# Antibody replacements at the interface with a bacterial translational repressor

The target was the cytotoxic translational repressor of a bacterial toxin-antitoxin stability system.

Target sequence: MKWIIETTKKAGKQLNKLPESARLAYFTLAKEMELYGPYRTNWQHYGKLKNSDDCYHCHIVSGKPTYVVCWEIQDKKLKILEVYYVGTHENVPY

Starting antibody Fv, numbered sequentially along each chain: VH: EVQLLESGGGLVQPGGSLRLSCAASGFTSSLATMSWVRQAPGKGLEWVSAIYIKFGFTYYADSVKGRFTISRDNSKNTLYLQMNSLRAEDTAVYYCAKDDRHIDYWGQGTLVTVSS VL: DIQMTQSPSSLSASVGDRVTITCRASQSIGRLLNWYQQKPGKAPKLLIYAADKLQSGVPSRFSGSGSGTDFTLTISSLQPEDFATYYCQQDYDSPLYTFGQGTKVEIK

Structure prediction before any mutation:
């Protein structure tokens, strides 16, 4: 059973503001999570966020600026995760 | 089960316009897309355009950018491809395709012929 | 822009033969590669997704392998209904798909 990839309303609006290259990279990451789950060790700077048991991040585009995605595992049994941030490294919510 | 049904193909002169339609429904993934893929007579498959159903982002092959517009109506049951400034090299069978969690549905195709 | 190159462009085979088709991407695409079958006058049909995952309803004689830039579709024992054209397609730049040029499998 594949993972369900949800996005918050805020993250959805952030997707609209991304340059095309970052938006394409986001959708590559999201498709990998749908197929293979939330543990994306193959992505740059992938890691679990220290203030949470189930929040994760990675870099999707390195450069000026660097773009970051943050997601939370909502339910491991139902395989649901939620992307709550897609934006620049300077504005990360952690 | 979802059926995809294209319409709107036909014969048109160079520089003319056509609008293709594709009826579709039943999306489950937030990553679901609808696409147009074409195949010139005796040739391979060429991706033309796509739209993310949830987010509305649209994408185009370089060969059609600026001339073709992909869209979806307010009911979200019909995908369109508006084709302007048609050229002979646009002659092909046009398929609409749906990708929802890699459950892949294709229509039967509609022929567009661009000829003087 | 990711280019997909298939080899061979055509091949002849007999029923029962093992058939191998290769696909090379111009850059690494991980395992985000699909294989399609198309018969004359019909729309393409998805066989394999994510390099090695069999689509529902596709016979087990079809298999896929590879990652990075080099991918293989294998038909372990060719059947009469398998004479068709096969396309690889990268899914890495979703939804900017790129298809290989196709491989026609013909009866010997």
């Amino acid at each position: 059973m594949k993972w369900i990839i949800e996005t918050t309303k805020k993250a959805g609006k952030q997707l609209n503001k991304l340059p095309e290259s970052a938006r394409l990279a986001y959708f590559t990451l999201a498709k990998e999570m749908e197929l293979y789950g939330p543990y994306r060790t193959n992505w740059q700077h992938y890691g679990k966020l220290k203030n949470s048991d189930d929040c994760y991040h990675c870099h999707i585009v390195s450069g000026k600026p660097t773009y970051v995605v943050c997601w939370e595992i909502q339910d491991k049994k139902l395989k649901i995760l939620e992307v709550y941030y897609v934006g620049t490294h300077e504005n990360v919510p952690y | 089960e979802v059926q995809l049904l294209e319409s709107g193909g036909g014969l048109v002169q160079p520089g003319g316009s056509l609008r293709l339609s594709c009826a579709a429904s039943g999306f489950t993934s937030s990553l679901a897309t609808m696409s147009w893929v074409r195949q010139a007579p005796g040739k391979g498959l060429e991706w033309v355009s796509a739209i993310y159903i949830k987010f509305g982002f649209t994408y185009y092959a370089d060969s059609v950018k600026g001339r073709f517009t992909i869209s979806r109506d307010n009911s979200k049951n019909t995908l369109y491809l508006q084709m302007n400034s048609l050229r002979a090299e646009d002659t092909a069978v046009y398929y609409c395709a749906k990708d929802d969690r890699h459950i892949d549905y294709w229509g039967q195709g509609t022929l567009v012929t661009v000829s003087s | 822009d990711i280019q997909m190159t298939q080899s061979p462009s055509s091949l002849s085979a007999s029923v029962g033969d093992r058939v191998t088709i290769t696909c090379r991407a111009s850059q690494s695409i991980g395992r985000l590669l699909n294989w399609y079958q198309q018969k004359p006058g019909k729309a393409p049909k998805l066989l394999i997704y994510a390099a090695d995952k069999l689509q529902s309803g596709v016979p087990s004689r079809f298999s896929g392998s590879g990652s990075g830039t080099d991918f293989t579709l294998t038909i372990s024992s060719l059947q009469p209904e398998d004479f068709a054209t096969y396309y690889c397609q990268q899914d890495y730049d979703s939804p900017l798909y790129t298809f290989g040029q196709g491989t026609k499998v013909e009866i010997k």

All structures and binding outcomes here were computational predictions, and none was measured.

## The light-chain loops and heavy-chain CDR-H3

The first trial changed light-chain aspartate 91 to glutamine and leucine 96 to threonine, and predicted affinity decreased sharply. Asp91 had formed a salt bridge with target Lys31, while Leu96 had rested against target Leu24. The variant could not be placed reliably on the target, and neither replacement could be blamed alone.

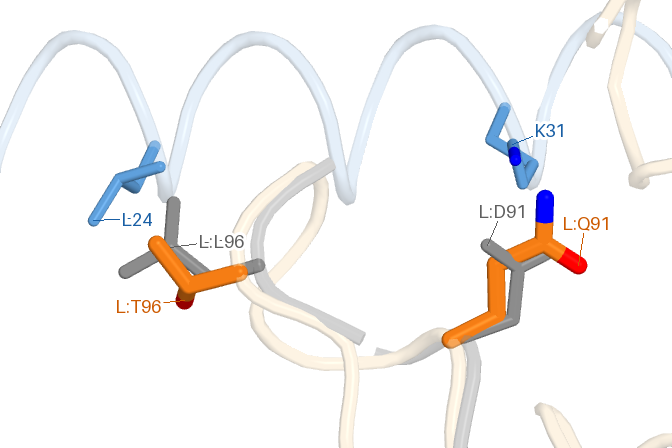
Light-chain aspartate 91 to glutamine and leucine 96 to threonine, overlaid on the earlier pose, with old side chains gray, new ones orange, and target Leu24 and Lys31 blue. Each close-up shows one of several predicted models, with close polar atoms joined by dashes; the description keeps to bonds found in a majority of the models.

Changing light-chain arginine 31 to aspartate and leucine 32 to methionine gave a much poorer predicted binder than the starting design. Arg31 had lain against target Tyr36, and Leu32 against target Lys31. No dependable binding model emerged, although placing an acid near target Glu32 may have contributed.

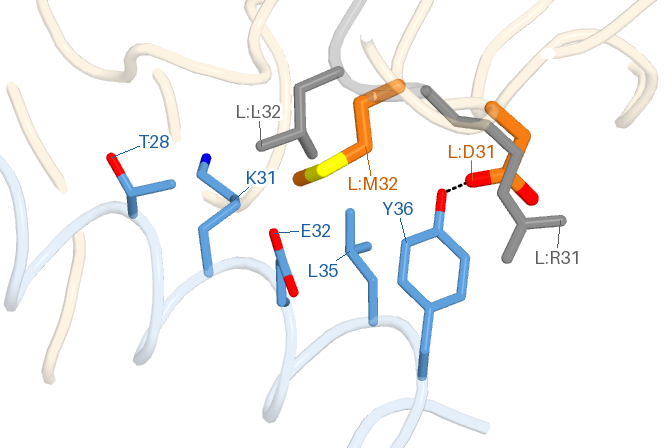
Light-chain arginine 31 to aspartate and leucine 32 to methionine, near target Lys31, Glu32 and Tyr36.

Heavy-chain isoleucine 103 to valine was expected to enhance affinity. Neither residue touched the target consistently, but heavy-chain Arg101 gained a hydrogen bond to the backbone of target Lys2, and light-chain Ala50 met target Leu35. The smaller side chain may have let its neighbours settle differently. This variant became the current lead.

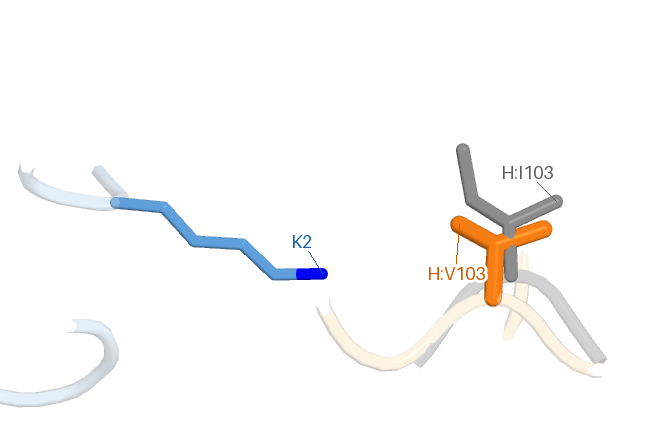
Heavy-chain isoleucine 103 to valine, with target Lys2.

## Around target Leu24, Thr28 and Lys31

Light-chain proline 95 to serine was predicted to be neutral. Serine sat against target Leu24, which proline had only grazed, and light-chain Tyr97 gained a hydrogen bond to target Lys31. However, light-chain Leu32 and Asp91 lost their packing against that lysine, and heavy-chain His102 left target Leu35. Gains and losses apparently cancelled, and proline stayed.

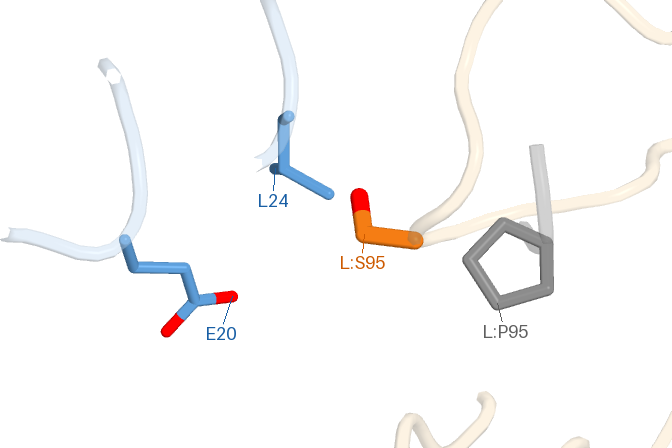
Light-chain proline 95 to serine near target Glu20 and Leu24, with the earlier binder overlaid on the new pose.

With light-chain serine 94 to tyrosine, predicted affinity decreased. The serine's hydrogen bond to target Lys31 gave way to packing by the ring. Among other shifts, heavy-chain Asp99 gained a salt bridge to that lysine, while heavy-chain Ser29 lost its hydrogen bond to target Glu34 and heavy-chain Tyr59 parted from target Glu20. The added bulk may have unsettled the wider fit.

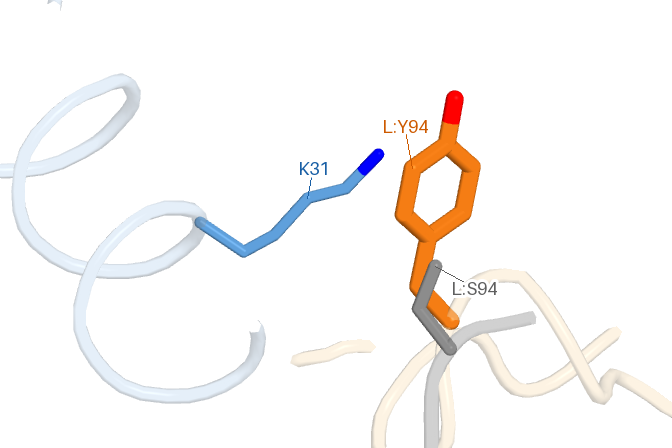
Light-chain serine 94 to tyrosine, beside target Lys31.

Heavy-chain phenylalanine 57 to tyrosine, combined with light-chain aspartate 91 to asparagine, was predicted to be strongly deleterious. Phe57 had nestled among target Leu15, Asn16, Arg23 and Phe27, and Asp91 had paired with target Lys31. An extra hydroxyl might have crowded the ring's site, but no trustworthy pose was obtained, and the two effects could not be separated.

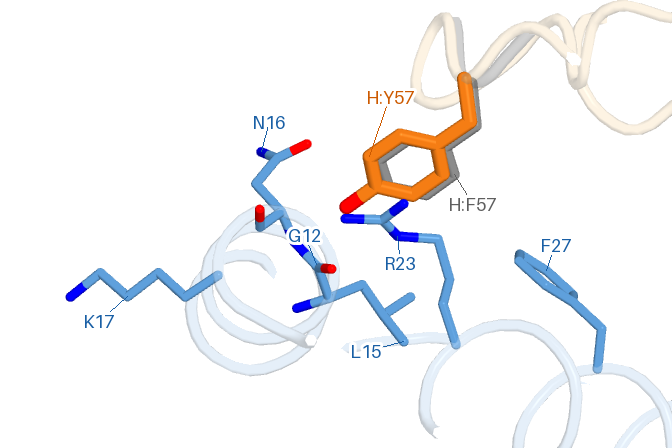
Heavy-chain phenylalanine 57 to tyrosine, overlaid on the earlier pose among target Leu15, Asn16, Arg23 and Phe27.

Light-chain tyrosine 92 to histidine and tyrosine 97 to phenylalanine together left predicted affinity about unchanged. His92 preserved both the backbone hydrogen bond and the packing at target Thr28. Position 97 lost only a glancing contact with target Lys31, although light-chain Ser94 also lost its hydrogen bond there. Neither replacement was kept.

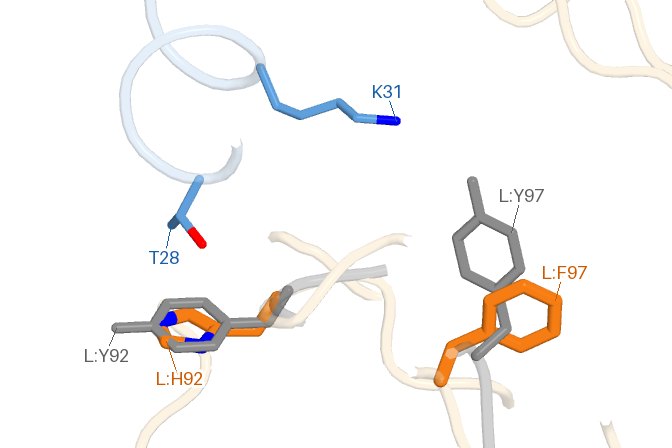
Light-chain tyrosine 92 to histidine and tyrosine 97 to phenylalanine, with target Thr28 and Lys31.

Light-chain tyrosine 92 to isoleucine was expected to reduce affinity. The backbone hydrogen bond to target Thr28 survived, but the packing disappeared. Since histidine had kept both, a flat ring probably covered this threonine better than a branched aliphatic group could.

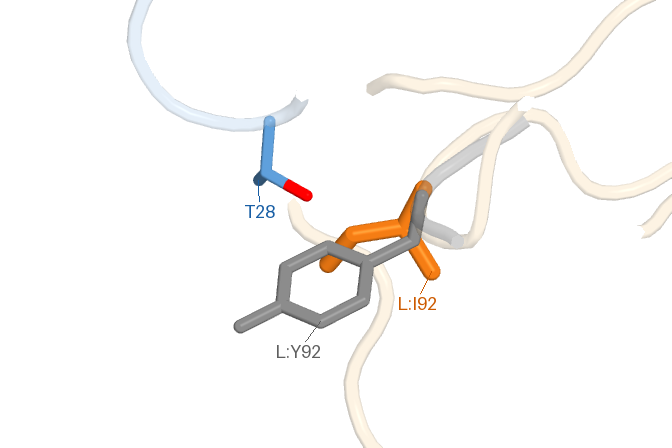
Light-chain tyrosine 92 to isoleucine, beside target Thr28.

Changing light-chain leucine 32 to isoleucine made a poorer predicted binder. Ile32 still touched target Lys31, and heavy-chain Asp99 gained a salt bridge there, but light-chain Asp91 no longer packed against it. Heavy-chain Arg101 also lost its hydrogen bond to the target Lys2 backbone, and heavy-chain His102 lost contact with target Leu35. Branching closer to the backbone may have displaced neighbouring loops.

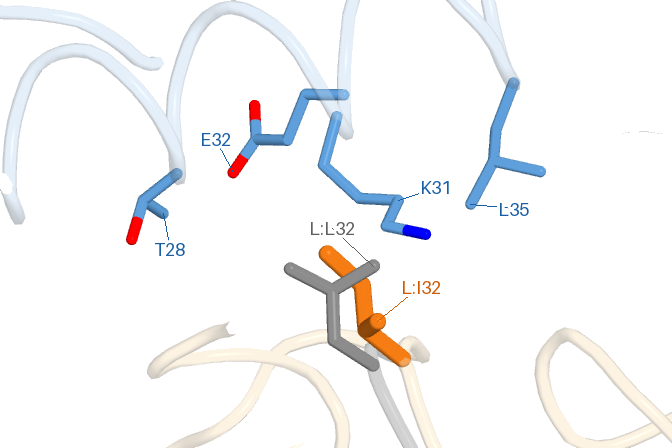
Light-chain leucine 32 to isoleucine, near target Thr28, Lys31, Glu32 and Leu35.

## Heavy-chain CDR-H2 and CDR-H3, and light-chain CDR-L1

Heavy-chain tyrosine 59 to aspartate greatly decreased predicted affinity. The tyrosine had covered target Glu20 and Leu24. The variant had no reliable pose, but a short acid would plausibly repel the glutamate and leave the leucine exposed.

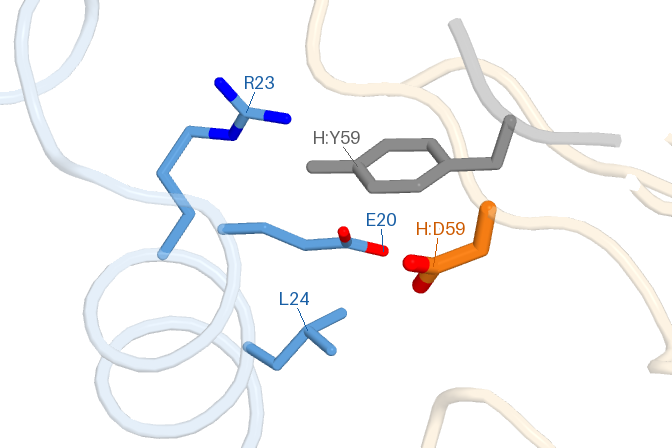
Heavy-chain tyrosine 59 to aspartate, near target Glu20, Arg23 and Leu24.

The next trial paired heavy-chain arginine 101 to threonine with light-chain leucine 32 to phenylalanine and was predicted to be neutral. Thr101 still touched and hydrogen-bonded to target Lys2, while Phe32 reached beyond target Lys31 to Glu32 and Leu35. In exchange, heavy-chain His102 lost target Leu35, and light-chain Tyr49 lost both that residue and target Lys2. Contacts seemed merely redistributed, and the current lead stood.

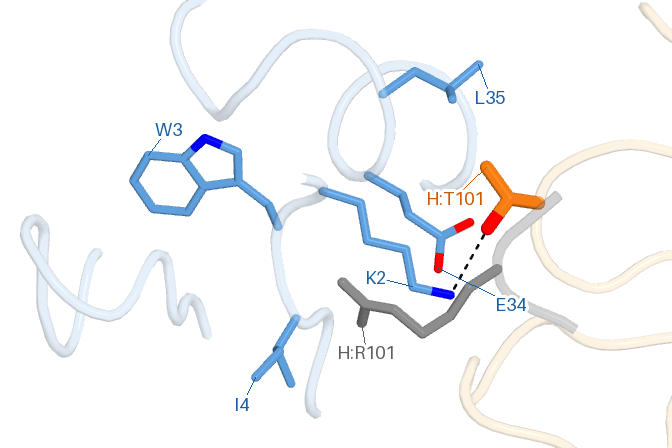
Heavy-chain arginine 101 to threonine, near target Lys2, Trp3, Glu34 and Leu35.

Light-chain leucine 32 to glutamate was expected to reduce affinity severely. Leucine had leaned on target Lys31, and the variant yielded no credible binding arrangement. Although glutamate can pair with lysine, nearby target Glu32 and nonpolar Leu35 probably made this a poor place for a negative charge.

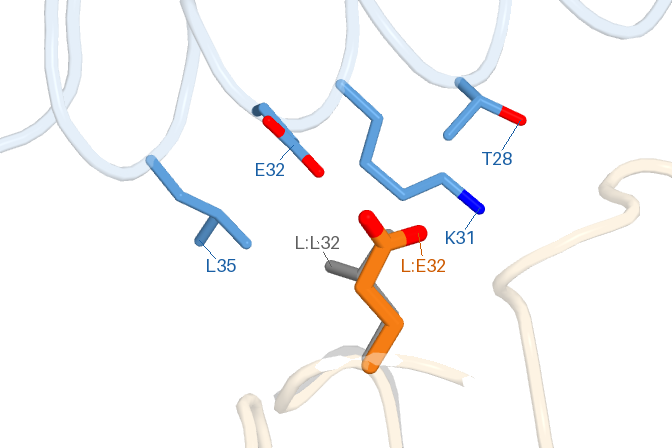
Light-chain leucine 32 to glutamate, overlaid on the earlier pose near target Lys31, Glu32 and Leu35.

Heavy-chain phenylalanine 57 to valine produced a far poorer predicted binder. Its position on the target was uncertain, but valine was probably too small to span target Leu15, Asn16, Arg23 and Phe27 as the ring had. Alongside the earlier paired trial with tyrosine, this suggested a site selective for shape.

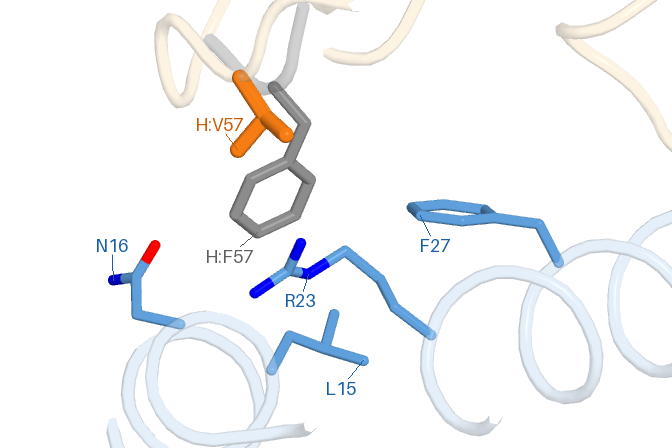
Heavy-chain phenylalanine 57 to valine, overlaid on the earlier pose among target Leu15, Asn16, Arg23 and Phe27.

With heavy-chain phenylalanine 55 to tyrosine and light-chain arginine 31 to threonine, predicted affinity increased. Tyr55 kept the ring contacts with target Leu15 and Phe27 and added a hydrogen bond to target Thr7. Thr31 hydrogen-bonded to target Tyr36, which arginine had only brushed in the current lead. Either new hydroxyl, or both, could have helped, and the pair was carried forward.

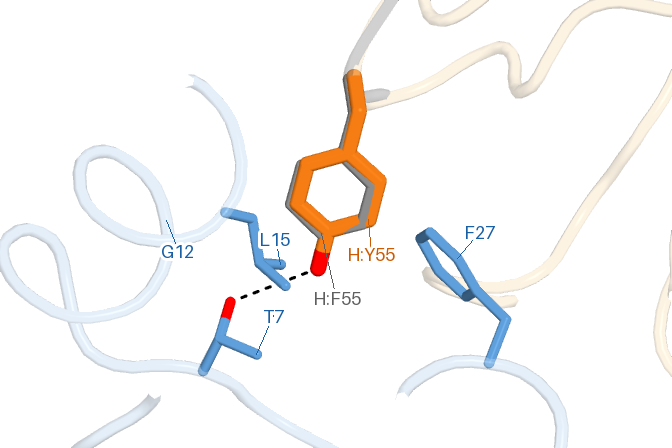
Heavy-chain phenylalanine 55 to tyrosine, near target Thr7, Leu15 and Phe27.

## The CDR3 loops and the helix bearing target Phe27 and Leu35

Light-chain aspartate 91 to phenylalanine was predicted to be beneficial. It exchanged the salt bridge with target Lys31 for nonpolar contact with target Leu35. Heavy-chain Leu31 now met target Lys31, heavy-chain His102 hydrogen-bonded to target Glu34, and light-chain Leu32 shifted from target Lys31 to Glu32. The acid was thus dispensable here, perhaps because the ring offered hydrophobic packing that glutamine and asparagine could not supply in their paired trials. This variant became the current lead.

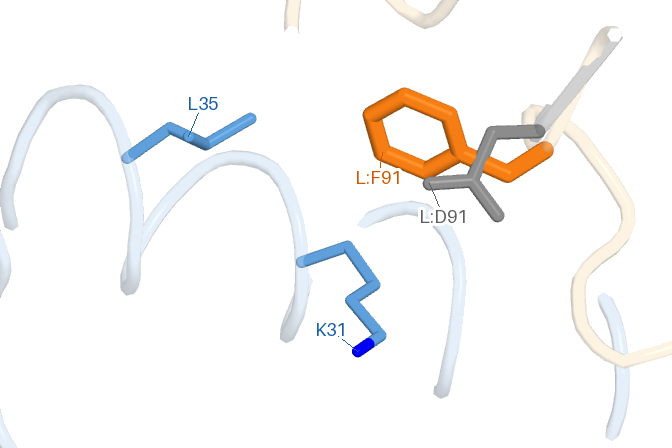
Light-chain aspartate 91 to phenylalanine, with target Lys31 and Leu35.

Heavy-chain aspartate 104 to phenylalanine decreased predicted affinity. Neither residue made lasting contact with the target. Heavy-chain Lys54 lost its hydrogen bond to target Thr7, while heavy-chain Leu31 and His102 gained packing against target Ile5 and Glu34, respectively. These mixed changes did not clearly explain the result.

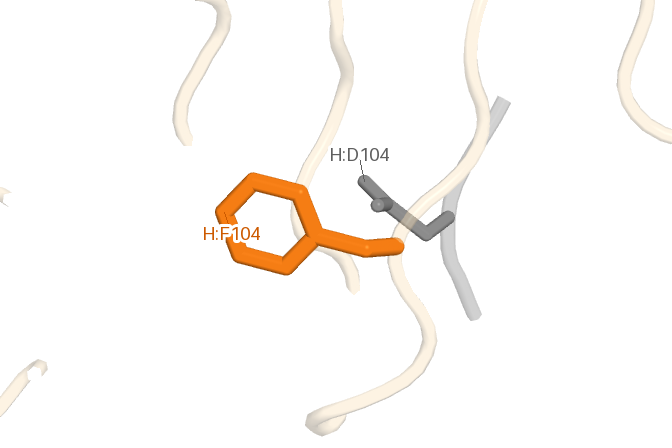
Heavy-chain aspartate 104 to phenylalanine, with no target residue close enough to show.

Heavy-chain tyrosine 52 to isoleucine, together with light-chain serine 94 to lysine, was expected to reduce affinity greatly. Tyr52 had rested on target Phe27, while Ser94 had only skimmed target Leu24, Phe27 and Lys31. No convincing pose was found. Losing the ring, or putting a long, positive side chain near the target lysine, could each have contributed.

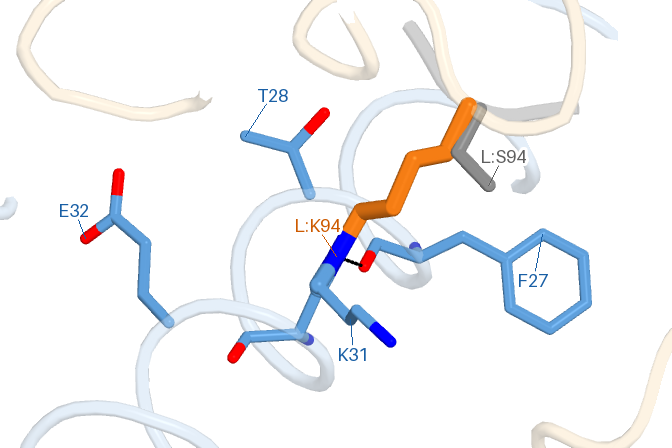
Light-chain serine 94 to lysine, near target Phe27, Thr28, Lys31 and Glu32.

## The whole interface

The best design carried heavy-chain Tyr55 and Val103 with light-chain Thr31 and Phe91. It was a far better predicted binder than the starting design, and its interface was modelled with confidence.

Final sequence: VH: EVQLLESGGGLVQPGGSLRLSCAASGFTSSLATMSWVRQAPGKGLEWVSAIYIKYGFTYYADSVKGRFTISRDNSKNTLYLQMNSLRAEDTAVYYCAKDDRHVDYWGQGTLVTVSS VL: DIQMTQSPSSLSASVGDRVTITCRASQSIGTLLNWYQQKPGKAPKLLIYAADKLQSGVPSRFSGSGSGTDFTLTISSLQPEDFATYYCQQFYDSPLYTFGQGTKVEIK

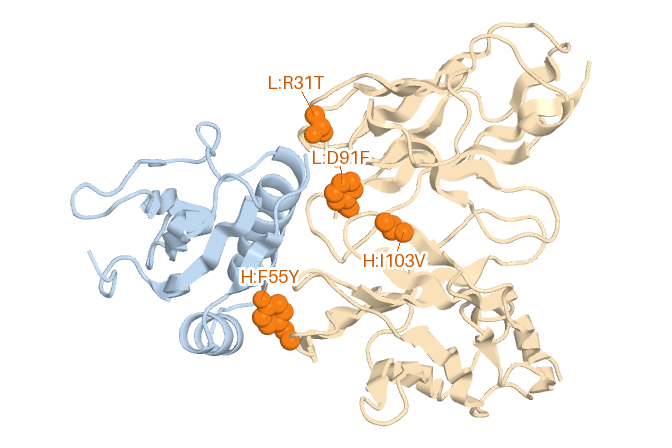
The final complex, with the target pale blue, the binder pale orange, and side chains that differ from the start as orange spheres.

The predictions favored aromatic cover over target Leu15, Leu24 and Phe27, supplied by heavy-chain Tyr52, Tyr55, Phe57 and Tyr59. Single replacements supported this most clearly at positions 57 and 59. In the light chain, they favored phenylalanine at 91 against target Leu35, a ring at 92 over target Thr28, and leucine, or possibly phenylalanine, at 32.

Polar contacts surrounded this packing. The hydroxyls of heavy-chain Tyr55 and light-chain Thr31, favored as a pair, reached target Thr7 and Tyr36. Heavy-chain Asp99 paired with target Lys31, while heavy-chain Arg101 held target Lys2 and Trp3. Away from direct contact, the models preferred valine at heavy-chain 103 and aspartate at 104.

The predictions argued against shrinking heavy-chain Phe57, placing acids at heavy-chain 59 or light-chain 32 near target glutamates, using isoleucine at light-chain 32 or 92, and adding bulk at light-chain 94.